Interviewer: What is the target, and where does the binder sit?

Designer: It is a plant autophagy-related protein from Petrosaviidae. The site spans an exposed strand edge and neighboring helices, with hydrophobic patches bordered by lysines and arginines.

Interviewer: The target sequence is: MSRRQSSYKQQHDFEKRKAESQRIKEKYPGRVPVIVEKAERSDVPNIDKKKYLVPGEITLGQFVYVIRKRINLSAEKAIFMFVDNVLPSTGAMMSQLYDDKKDEDGFLYFLYSGENTFGSQNMQ

The starting minibinder, 78 residues long, is: ESLYEIYLKNGKEAFDEMIKDKDLPDLKENEDIFSELLKVIKEYVKENKLNDEETKEAKGLAYFVIYLLKSVQPFEDQ

Predicted starting complex, target first:
């Protein structure tokens, strides 16, 4: 959490984000609201939409497949999805990640990068 | 990891159970993606000489991919 605040959080106040996530969770209790953003300085393509409604029963790896398709990433290029600067297991269920790692505003935040060393930018 | 590798790791039975009671996505909105996926699966079946049961599993993967693409939806509000 020592990195810059999410662009989505900078552009939308907390009360609006929380009201939105609560509304979504009430309407779709089996799904989880997710924010996806590109890590700065990564050479992977930008994503055009940041907010996703994700079935809780799918794995992170399955979710990553959808993200790859949305950014039209070439099959030979790697993508890594981070939560709180940590790379979760691709076998983890999205509902479990949500319960464990959701923000106080009720969204689960991901950063994606072409490199698996996201947390090393803060030179120690 | 490819989606096929994820399907194999999670097991066919777990995949079938996951989609068992789900409404399949409206394929008309993604017909181009479905058609292209079926072409890839068809070539895979031919190149690897898959038997009928293996072919059924490959088609199940196609439906799973379409399920993912339809179920993981961006949403916008005001």
């Amino acid at each position: 959490m020592s990195r810059r605040q999410s662009s989505y959080k900078q552009q939308h106040d907390f009360e609006k984000r929380k009201a939105e996530s609560q509304r979504i969770k009430e309407k779709y209790p089996g799904r989880v609201p997710v924010i996806v953003e590109k890590a700065e300085r990564s050479d992977v393509p930008n994503i055009d939409k940041k907010k996703y409604l994700v079935p809780g029963e799918i794995t992170l790896g399955q979710f990553v497949y959808v993200i790859r398709k949305r950014i039209n990433l070439s099959a030979e290029k790697a993508i890594f999805m981070f939560v709180d600067n940590v790379l979760p297991s691709t076998g983890a269920m999205m509902s479990q990640l949500y319960d464990d790692k959701k923000d106080e505003d009720g969204f689960l935040y991901f950063l994606y990068s072409g490199e698996n060393t996201f947390g090393s930018q803060n030179m120690q | 990891e490819s989606l096929y590798e994820i399907y194999l790791k999670n097991g066919k039975e777990a995949f079938d159970e996951m989609i068992k009671d789900k409404d399949l996505p409206d394929l008309k909105e993604n017909e181009d993606i479905f058609s292209e996926l079926l072409k890839v699966i068809k070539e895979y079946v031919k190149e690897n000489k898959l038997n009928d049961e293996e072919t059924k599993e490959a088609k199940g993967l196609a439906y799973f991919v379409i399920y993912l693409l339809k179920s993981v939806q961006p949403f916008e509000d005001q």

What kind of evidence do we have?

Designer: Every structure is predicted and every binding outcome is inferred from those models; nothing is measured. Each design is built on and compared with the best so far, called the reference.

Interviewer: What happens with p.Asn10Ser + p.Leu68Met + p.Gln73Met?

Designer: Binder Asn10 has no steady contact, Leu68 rests on target Ile58 and Gln62, and binder Gln73 shares a backbone hydrogen bond with target Leu53. Predicted affinity falls, so the start remains the reference. No reliable pose emerges, and no single mutation can be blamed.

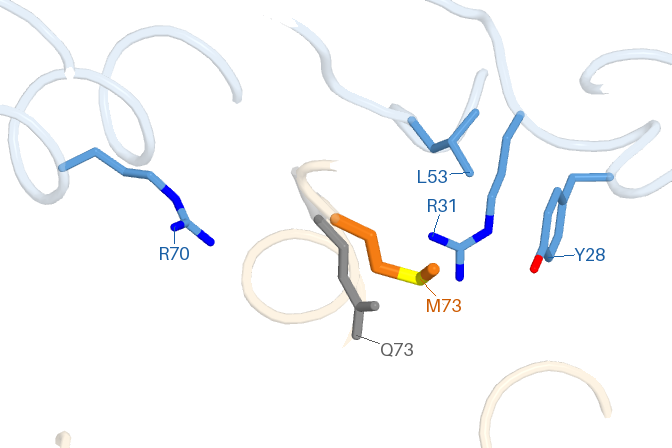
The p.Gln73Met site with target Arg31 and Leu53, showing the old side chain in gray, the new in orange and target residues in blue. These views use one predicted model apiece and draw its polar contacts as dashes; the discussion ignores those that don't recur across predictions.

Interviewer: And p.Leu8Phe + p.Lys12Ala + p.Glu76Asp?

Designer: Leu8 and Lys12 lack steady contacts, while Glu76 grazes target Lys49 and Lys51. Predicted binding is improved, and all three carry forward. Phe8, Ala12 and Asp76 lightly touch target Gln62, Tyr65 and Lys51, respectively. Binder Asp16 gains a hydrogen bond to target Tyr65, though binder Phe75 loses packing on target Glu20 and Phe107. The binder's first helix may now fit more closely.

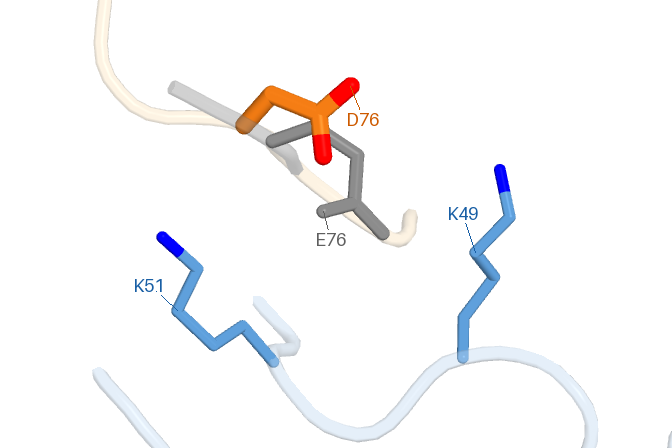
The p.Glu76Asp site with target Lys49 and Lys51.

Interviewer: What about p.Leu24Pro?

Designer: Leu24, in the second helix, brushes target Lys69. The calculation disfavors this mutation, and it is dropped. Pro24 has no steady contact, and binder Asp16 loses its hydrogen bond to target Tyr65, perhaps because proline's constrained backbone shifts the helices.

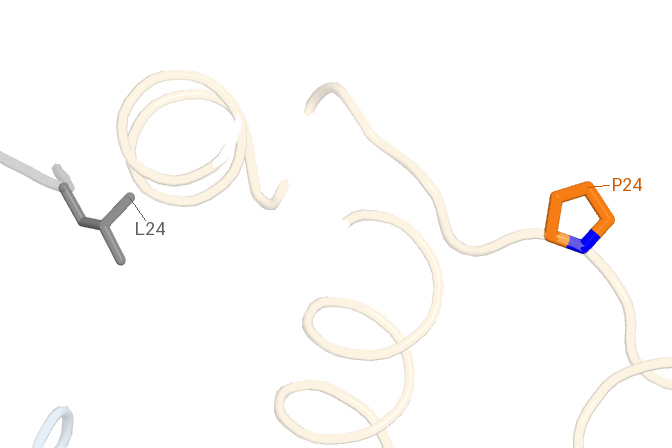
The p.Leu24Pro site, with the old binder overlaid on the new pose.

Interviewer: How does p.Leu68Met fare alone?

Designer: Leu68, in the fourth helix, lies against target Ile58 and Gln62. Predicted affinity is lower, so leucine stays. The pose is too uncertain to read, but branched leucine plausibly fills this spot better than flexible methionine.

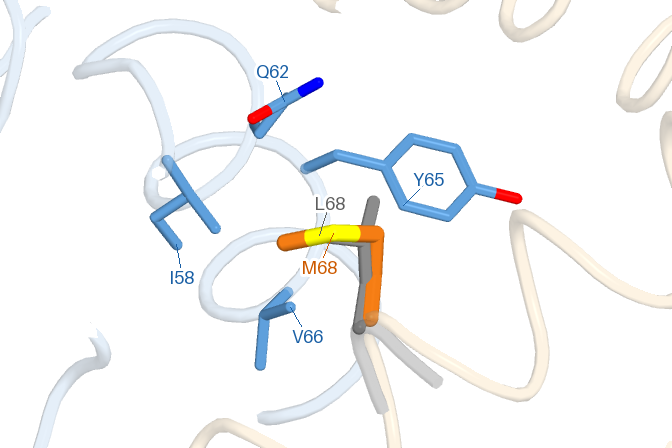
The p.Leu68Met site with target Ile58, Gln62, Tyr65 and Val66.

Interviewer: And p.Phe75Tyr + p.Asp76Glu, in the binder's tail?

Designer: Phe75 nestles among target Ile24, Lys51, Tyr52 and Leu53, with a backbone hydrogen bond to Lys51, which binder Asp76 grazes. The pair is expected to reduce affinity and is discarded. Tyr75 keeps those contacts and Glu76 forms a salt bridge with target Lys49, so the contacts don't explain it. Burying tyrosine's hydroxyl may be costly.

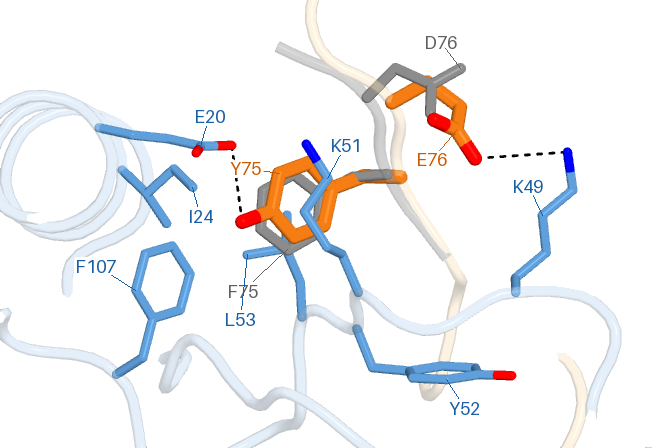
The p.Phe75Tyr + p.Asp76Glu sites with target Ile24, Lys49, Lys51 and Leu53.

Interviewer: What does p.Lys28Leu do?

Designer: Lys28, in the second helix, leans on target Asp48. Predicted affinity rises, making this the reference. Leu28 has no steady contact, but binder Phe8 now settles against target Gln62 and Tyr65, suggesting an indirect benefit.

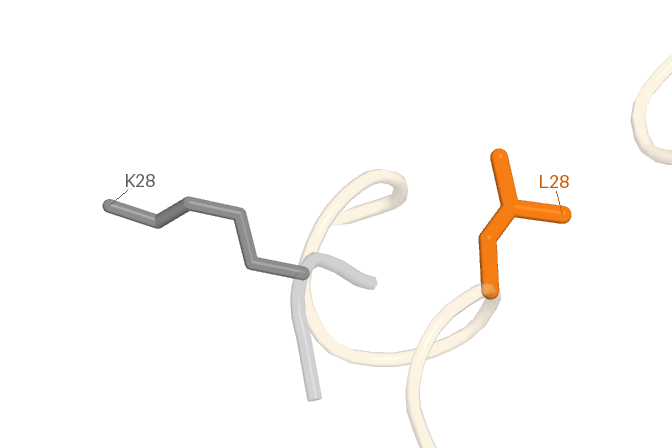
The p.Lys28Leu site, with the old binder overlaid on the new pose.

Interviewer: How about p.Asn10Lys + p.Pro25Met + p.Tyr67Lys?

Designer: Asn10 and Pro25 have no steady partners, and Tyr67 just reaches target Glu57. The calculation favors this design, and all three are kept. Neither lysine engages the target, but Met25 brushes target Lys69 and Arg70, and binder Ser71 gains packing on target Pro55. Those contacts may help, though no mutation is isolated.

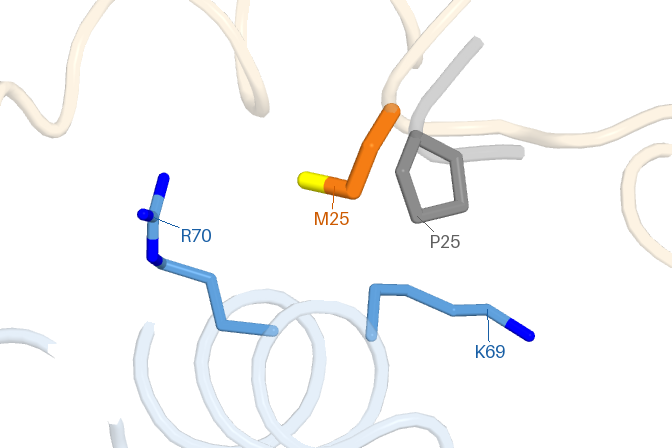
The p.Pro25Met site with target Lys69 and Arg70.

Interviewer: What does p.Leu24Pro do in this reference?

Designer: Leu24 now rests against target Lys69. Here predicted affinity is higher, and proline is adopted. Pro24 contacts target Lys69 and Asn72, and binder Met25 settles onto target Arg70, although binder Tyr4 and Glu5 lose their respective contacts with target Gln62 and Gly91. Context probably explains the reversal: for one thing, position 25 is no longer also a proline.

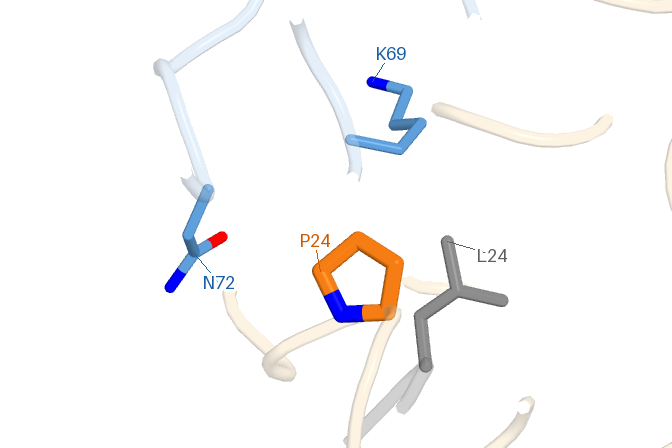
The p.Leu24Pro site with target Lys69 and Asn72.

Interviewer: And p.Phe8Leu + p.Lys70Gln + p.Gln73Lys?

Designer: Phe8 covers target Gly61, Gln62 and Tyr65. Binder Lys70 has no steady partner, and Gln73 hydrogen-bonds to target Arg31 and Leu53. Predicted affinity falls sharply, so the reference stands. Leu8 no longer reaches target Gly61, and Lys73 keeps only the backbone bond to target Leu53, though binder Met25 gains packing on target Lys69. Losing the ring and placing a positive charge near target Arg31 could both hurt.

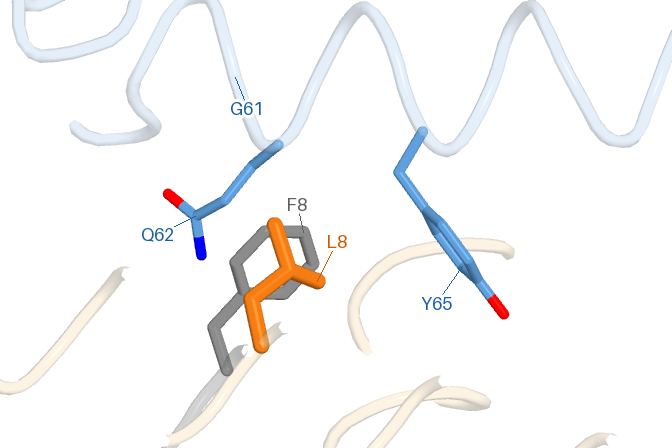
The p.Phe8Leu site with target Gly61, Gln62 and Tyr65.

Interviewer: What comes of p.Ile33Ser + p.Ile66Leu?

Designer: These isoleucines, in the third and fourth helices, make no steady target contact. The pair is expected to enhance affinity and carries forward. Neither replacement engages the target, so the contacts leave the gain unexplained.

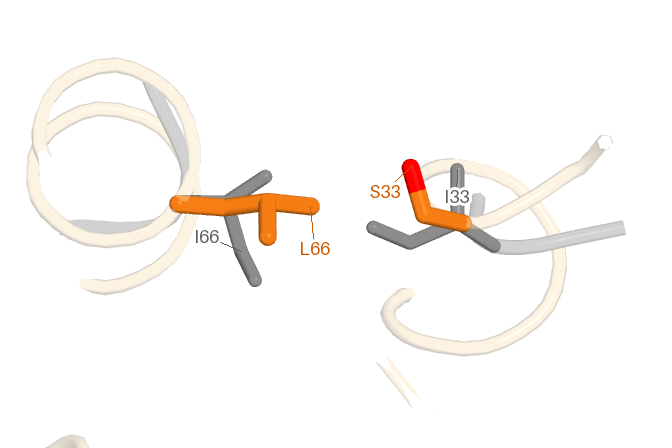
The p.Ile33Ser + p.Ile66Leu sites, with no target residue near enough to draw.

Interviewer: And p.Asp77Asn?

Designer: Asp77, in the tail, sits near the likewise negative target Glu20. Predicted binding is essentially unchanged, so aspartate stays. Asn77 skims target Tyr8, His12, Glu20 and Lys51. Apparently the repulsion it removes costs little.

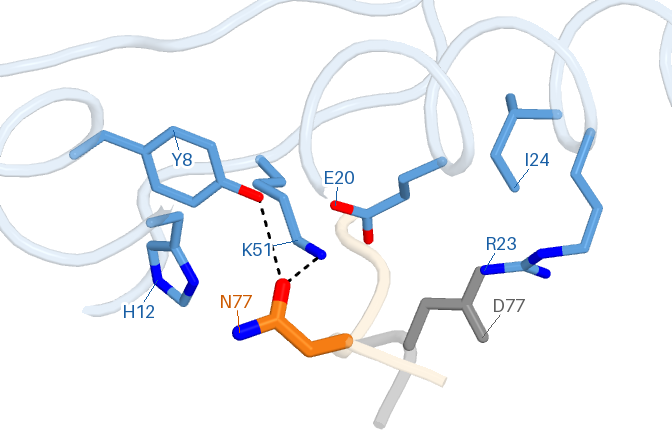
The p.Asp77Asn site with target Tyr8, His12, Glu20 and Lys51.

Interviewer: What about p.Asp76Glu alone?

Designer: Asp76 now forms a salt bridge with target Lys49. Predicted affinity is about the same, and the reference holds. Glu76 makes the same bridge, so either acid seems to serve. That points toward Tyr75 as the liability in the earlier pair, although the background differs.

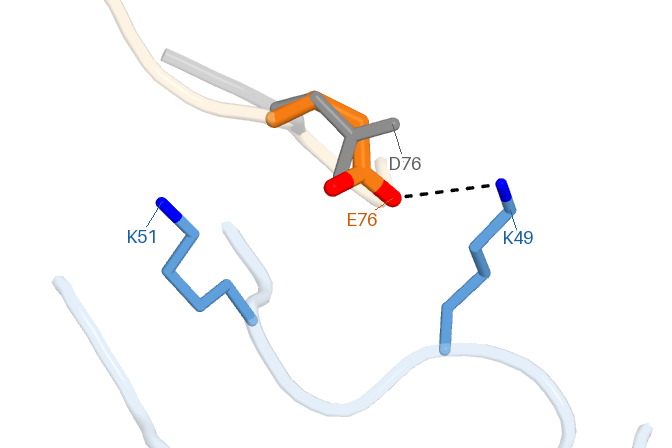
The p.Asp76Glu site with target Lys49 and Lys51.

Interviewer: How does p.Leu68Tyr + p.Phe75Tyr + p.Asp76Leu fare?

Designer: Leu68 sits on target Ile58, Gln62 and Val66. Binder Phe75 fills its pocket, again including target Phe107, and binder Asp76 pairs with target Lys49. Predicted binding is greatly reduced, and none is kept. The binder cannot be placed with confidence; crowding two hydrophobic sites and removing the acid are possible causes.

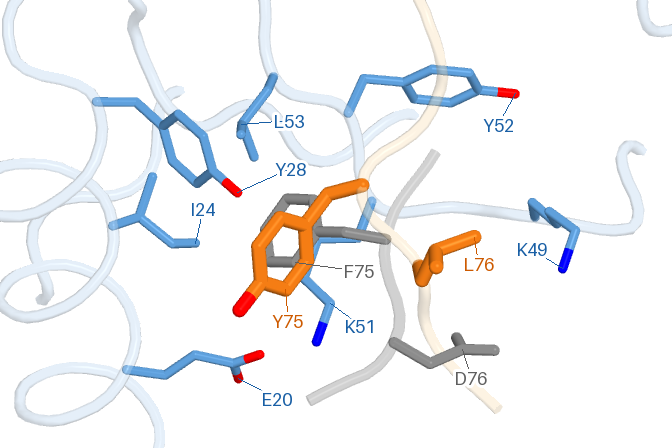
The p.Phe75Tyr + p.Asp76Leu sites with target Ile24, Lys49, Lys51 and Leu53.

Interviewer: And p.Leu68Tyr + p.Pro74Lys?

Designer: Leu68 has those same partners, while Pro74, in the tail, fits against target Lys49, Tyr52 and Arg70. The calculation strongly disfavors the pair, which is dropped. Tyr68 retains only target Ile58, and Lys74 only target Tyr52. Tyrosine may be too bulky, and lysine brings flexibility and positive charge to an already positive patch.

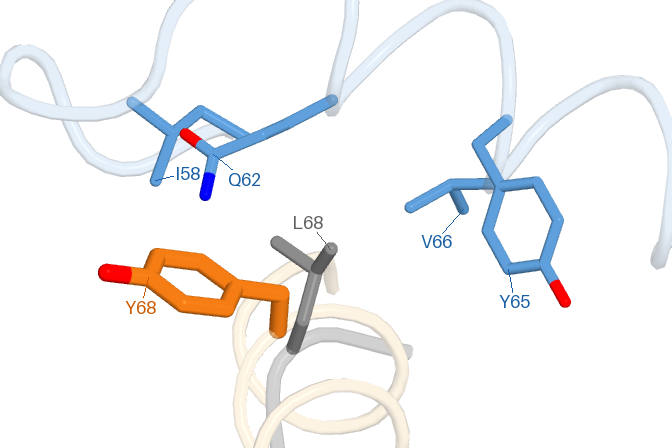
The p.Leu68Tyr site with target Ile58, Gln62, Tyr65 and Val66.

Interviewer: What happens with p.Phe8Gln + p.Leu69Phe + p.Phe75Tyr?

Designer: Phe8 lies on target Gln62 and Tyr65, binder Leu69 meets target Tyr65, Val66 and Lys69, and binder Phe75 occupies its pocket. Predicted affinity is much lower, leaving the reference in place. Gln8 keeps only target Gln62 and Phe69 only target Val66, while Tyr75 loses target Phe107. Binder Asp16, Pro24 and Val72 also lose some packing. New polar contacts, from binder Tyr4 to target Gln62 and binder Glu29 to target Arg70, apparently cannot compensate.

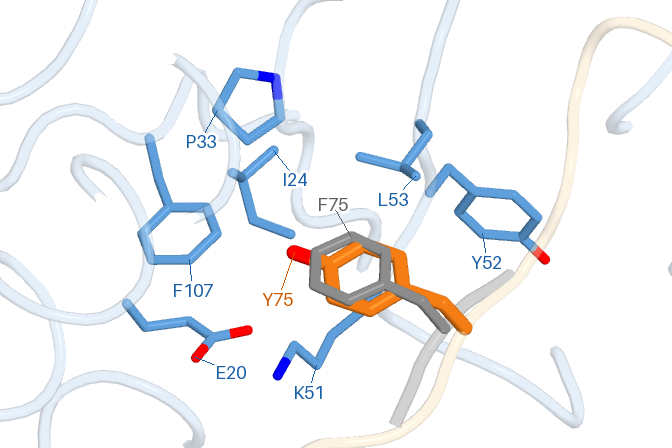
The p.Phe75Tyr site with target Ile24, Lys51, Leu53 and Phe107.

Interviewer: And p.Met25Leu + p.Leu69Gln + p.Pro74Asp?

Designer: Met25 touches target Arg70, binder Leu69 meets target Tyr65, Val66 and Lys69, and binder Pro74 contacts target Lys49, Tyr52 and Arg70. Predicted affinity falls steeply, and all three are discarded. There is no trustworthy pose, but making two nonpolar packing residues polar is a plausible cause.

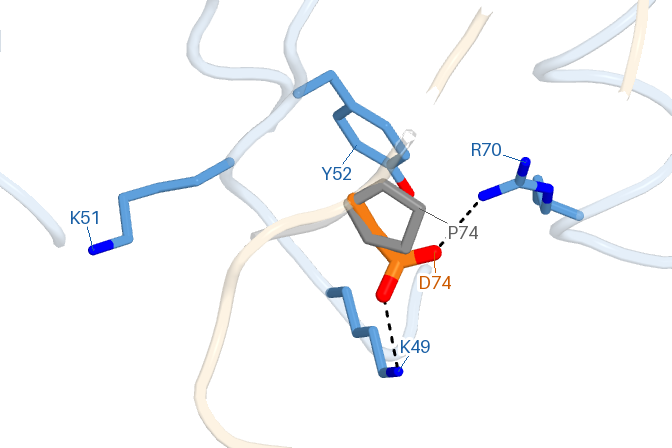
The p.Pro74Asp site with target Lys49, Lys51, Tyr52 and Arg70.

Interviewer: Which design is best overall?

Designer: The reference that adds p.Ile33Ser + p.Ile66Leu to the earlier p.Leu8Phe + p.Asn10Lys + p.Lys12Ala + p.Leu24Pro + p.Pro25Met + p.Lys28Leu + p.Tyr67Lys + p.Glu76Asp. Its predicted affinity is far higher than the start's, and its interface is confidently modelled.

Its sequence is: ESLYEIYFKKGAEAFDEMIKDKDPMDLLENEDSFSELLKVIKEYVKENKLNDEETKEAKGLAYFVLKLLKSVQPFDDQ

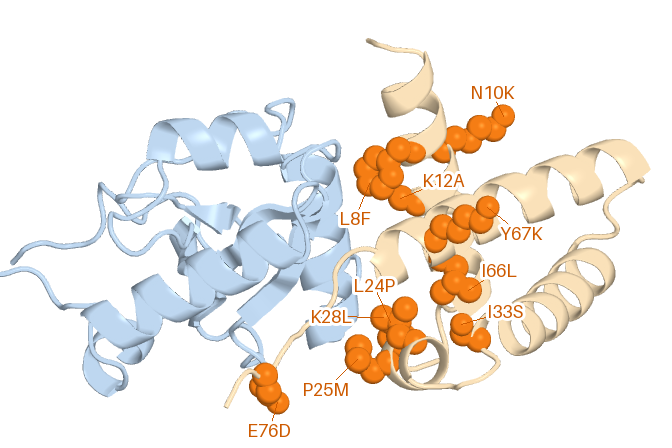
The whole final complex, with the target pale blue, the binder pale orange and side chains that differ from the start as orange spheres.

Interviewer: So what does this target want from a binder?

Designer: The predictions favor a tail whose backbone, at binder Gln73 and Phe75, pairs with target Leu53 and Lys51. Binder Val72, Pro74 and Phe75 supply nonpolar packing, and either acid at position 76 reaches target Lys49. Leucines at binder positions 68 and 69 cover the target helix around Val66.

Beside that core, the favored design surrounds target Tyr65 with the binder's aromatic Phe8, small Ala12 and acidic Asp16, which also forms a salt bridge with target Lys69. Binder Pro24 and Met25 extend the packing to target Lys69, Arg70 and Asn72, though that proline's benefit depends on context.

The predictions argue against methionine at binder position 68. They also disfavor designs with tyrosine at 68 or 75, phenylalanine or glutamine at 69, lysine at 73, a charge at 74 or no ring at 8, although those warnings rest on combined mutations.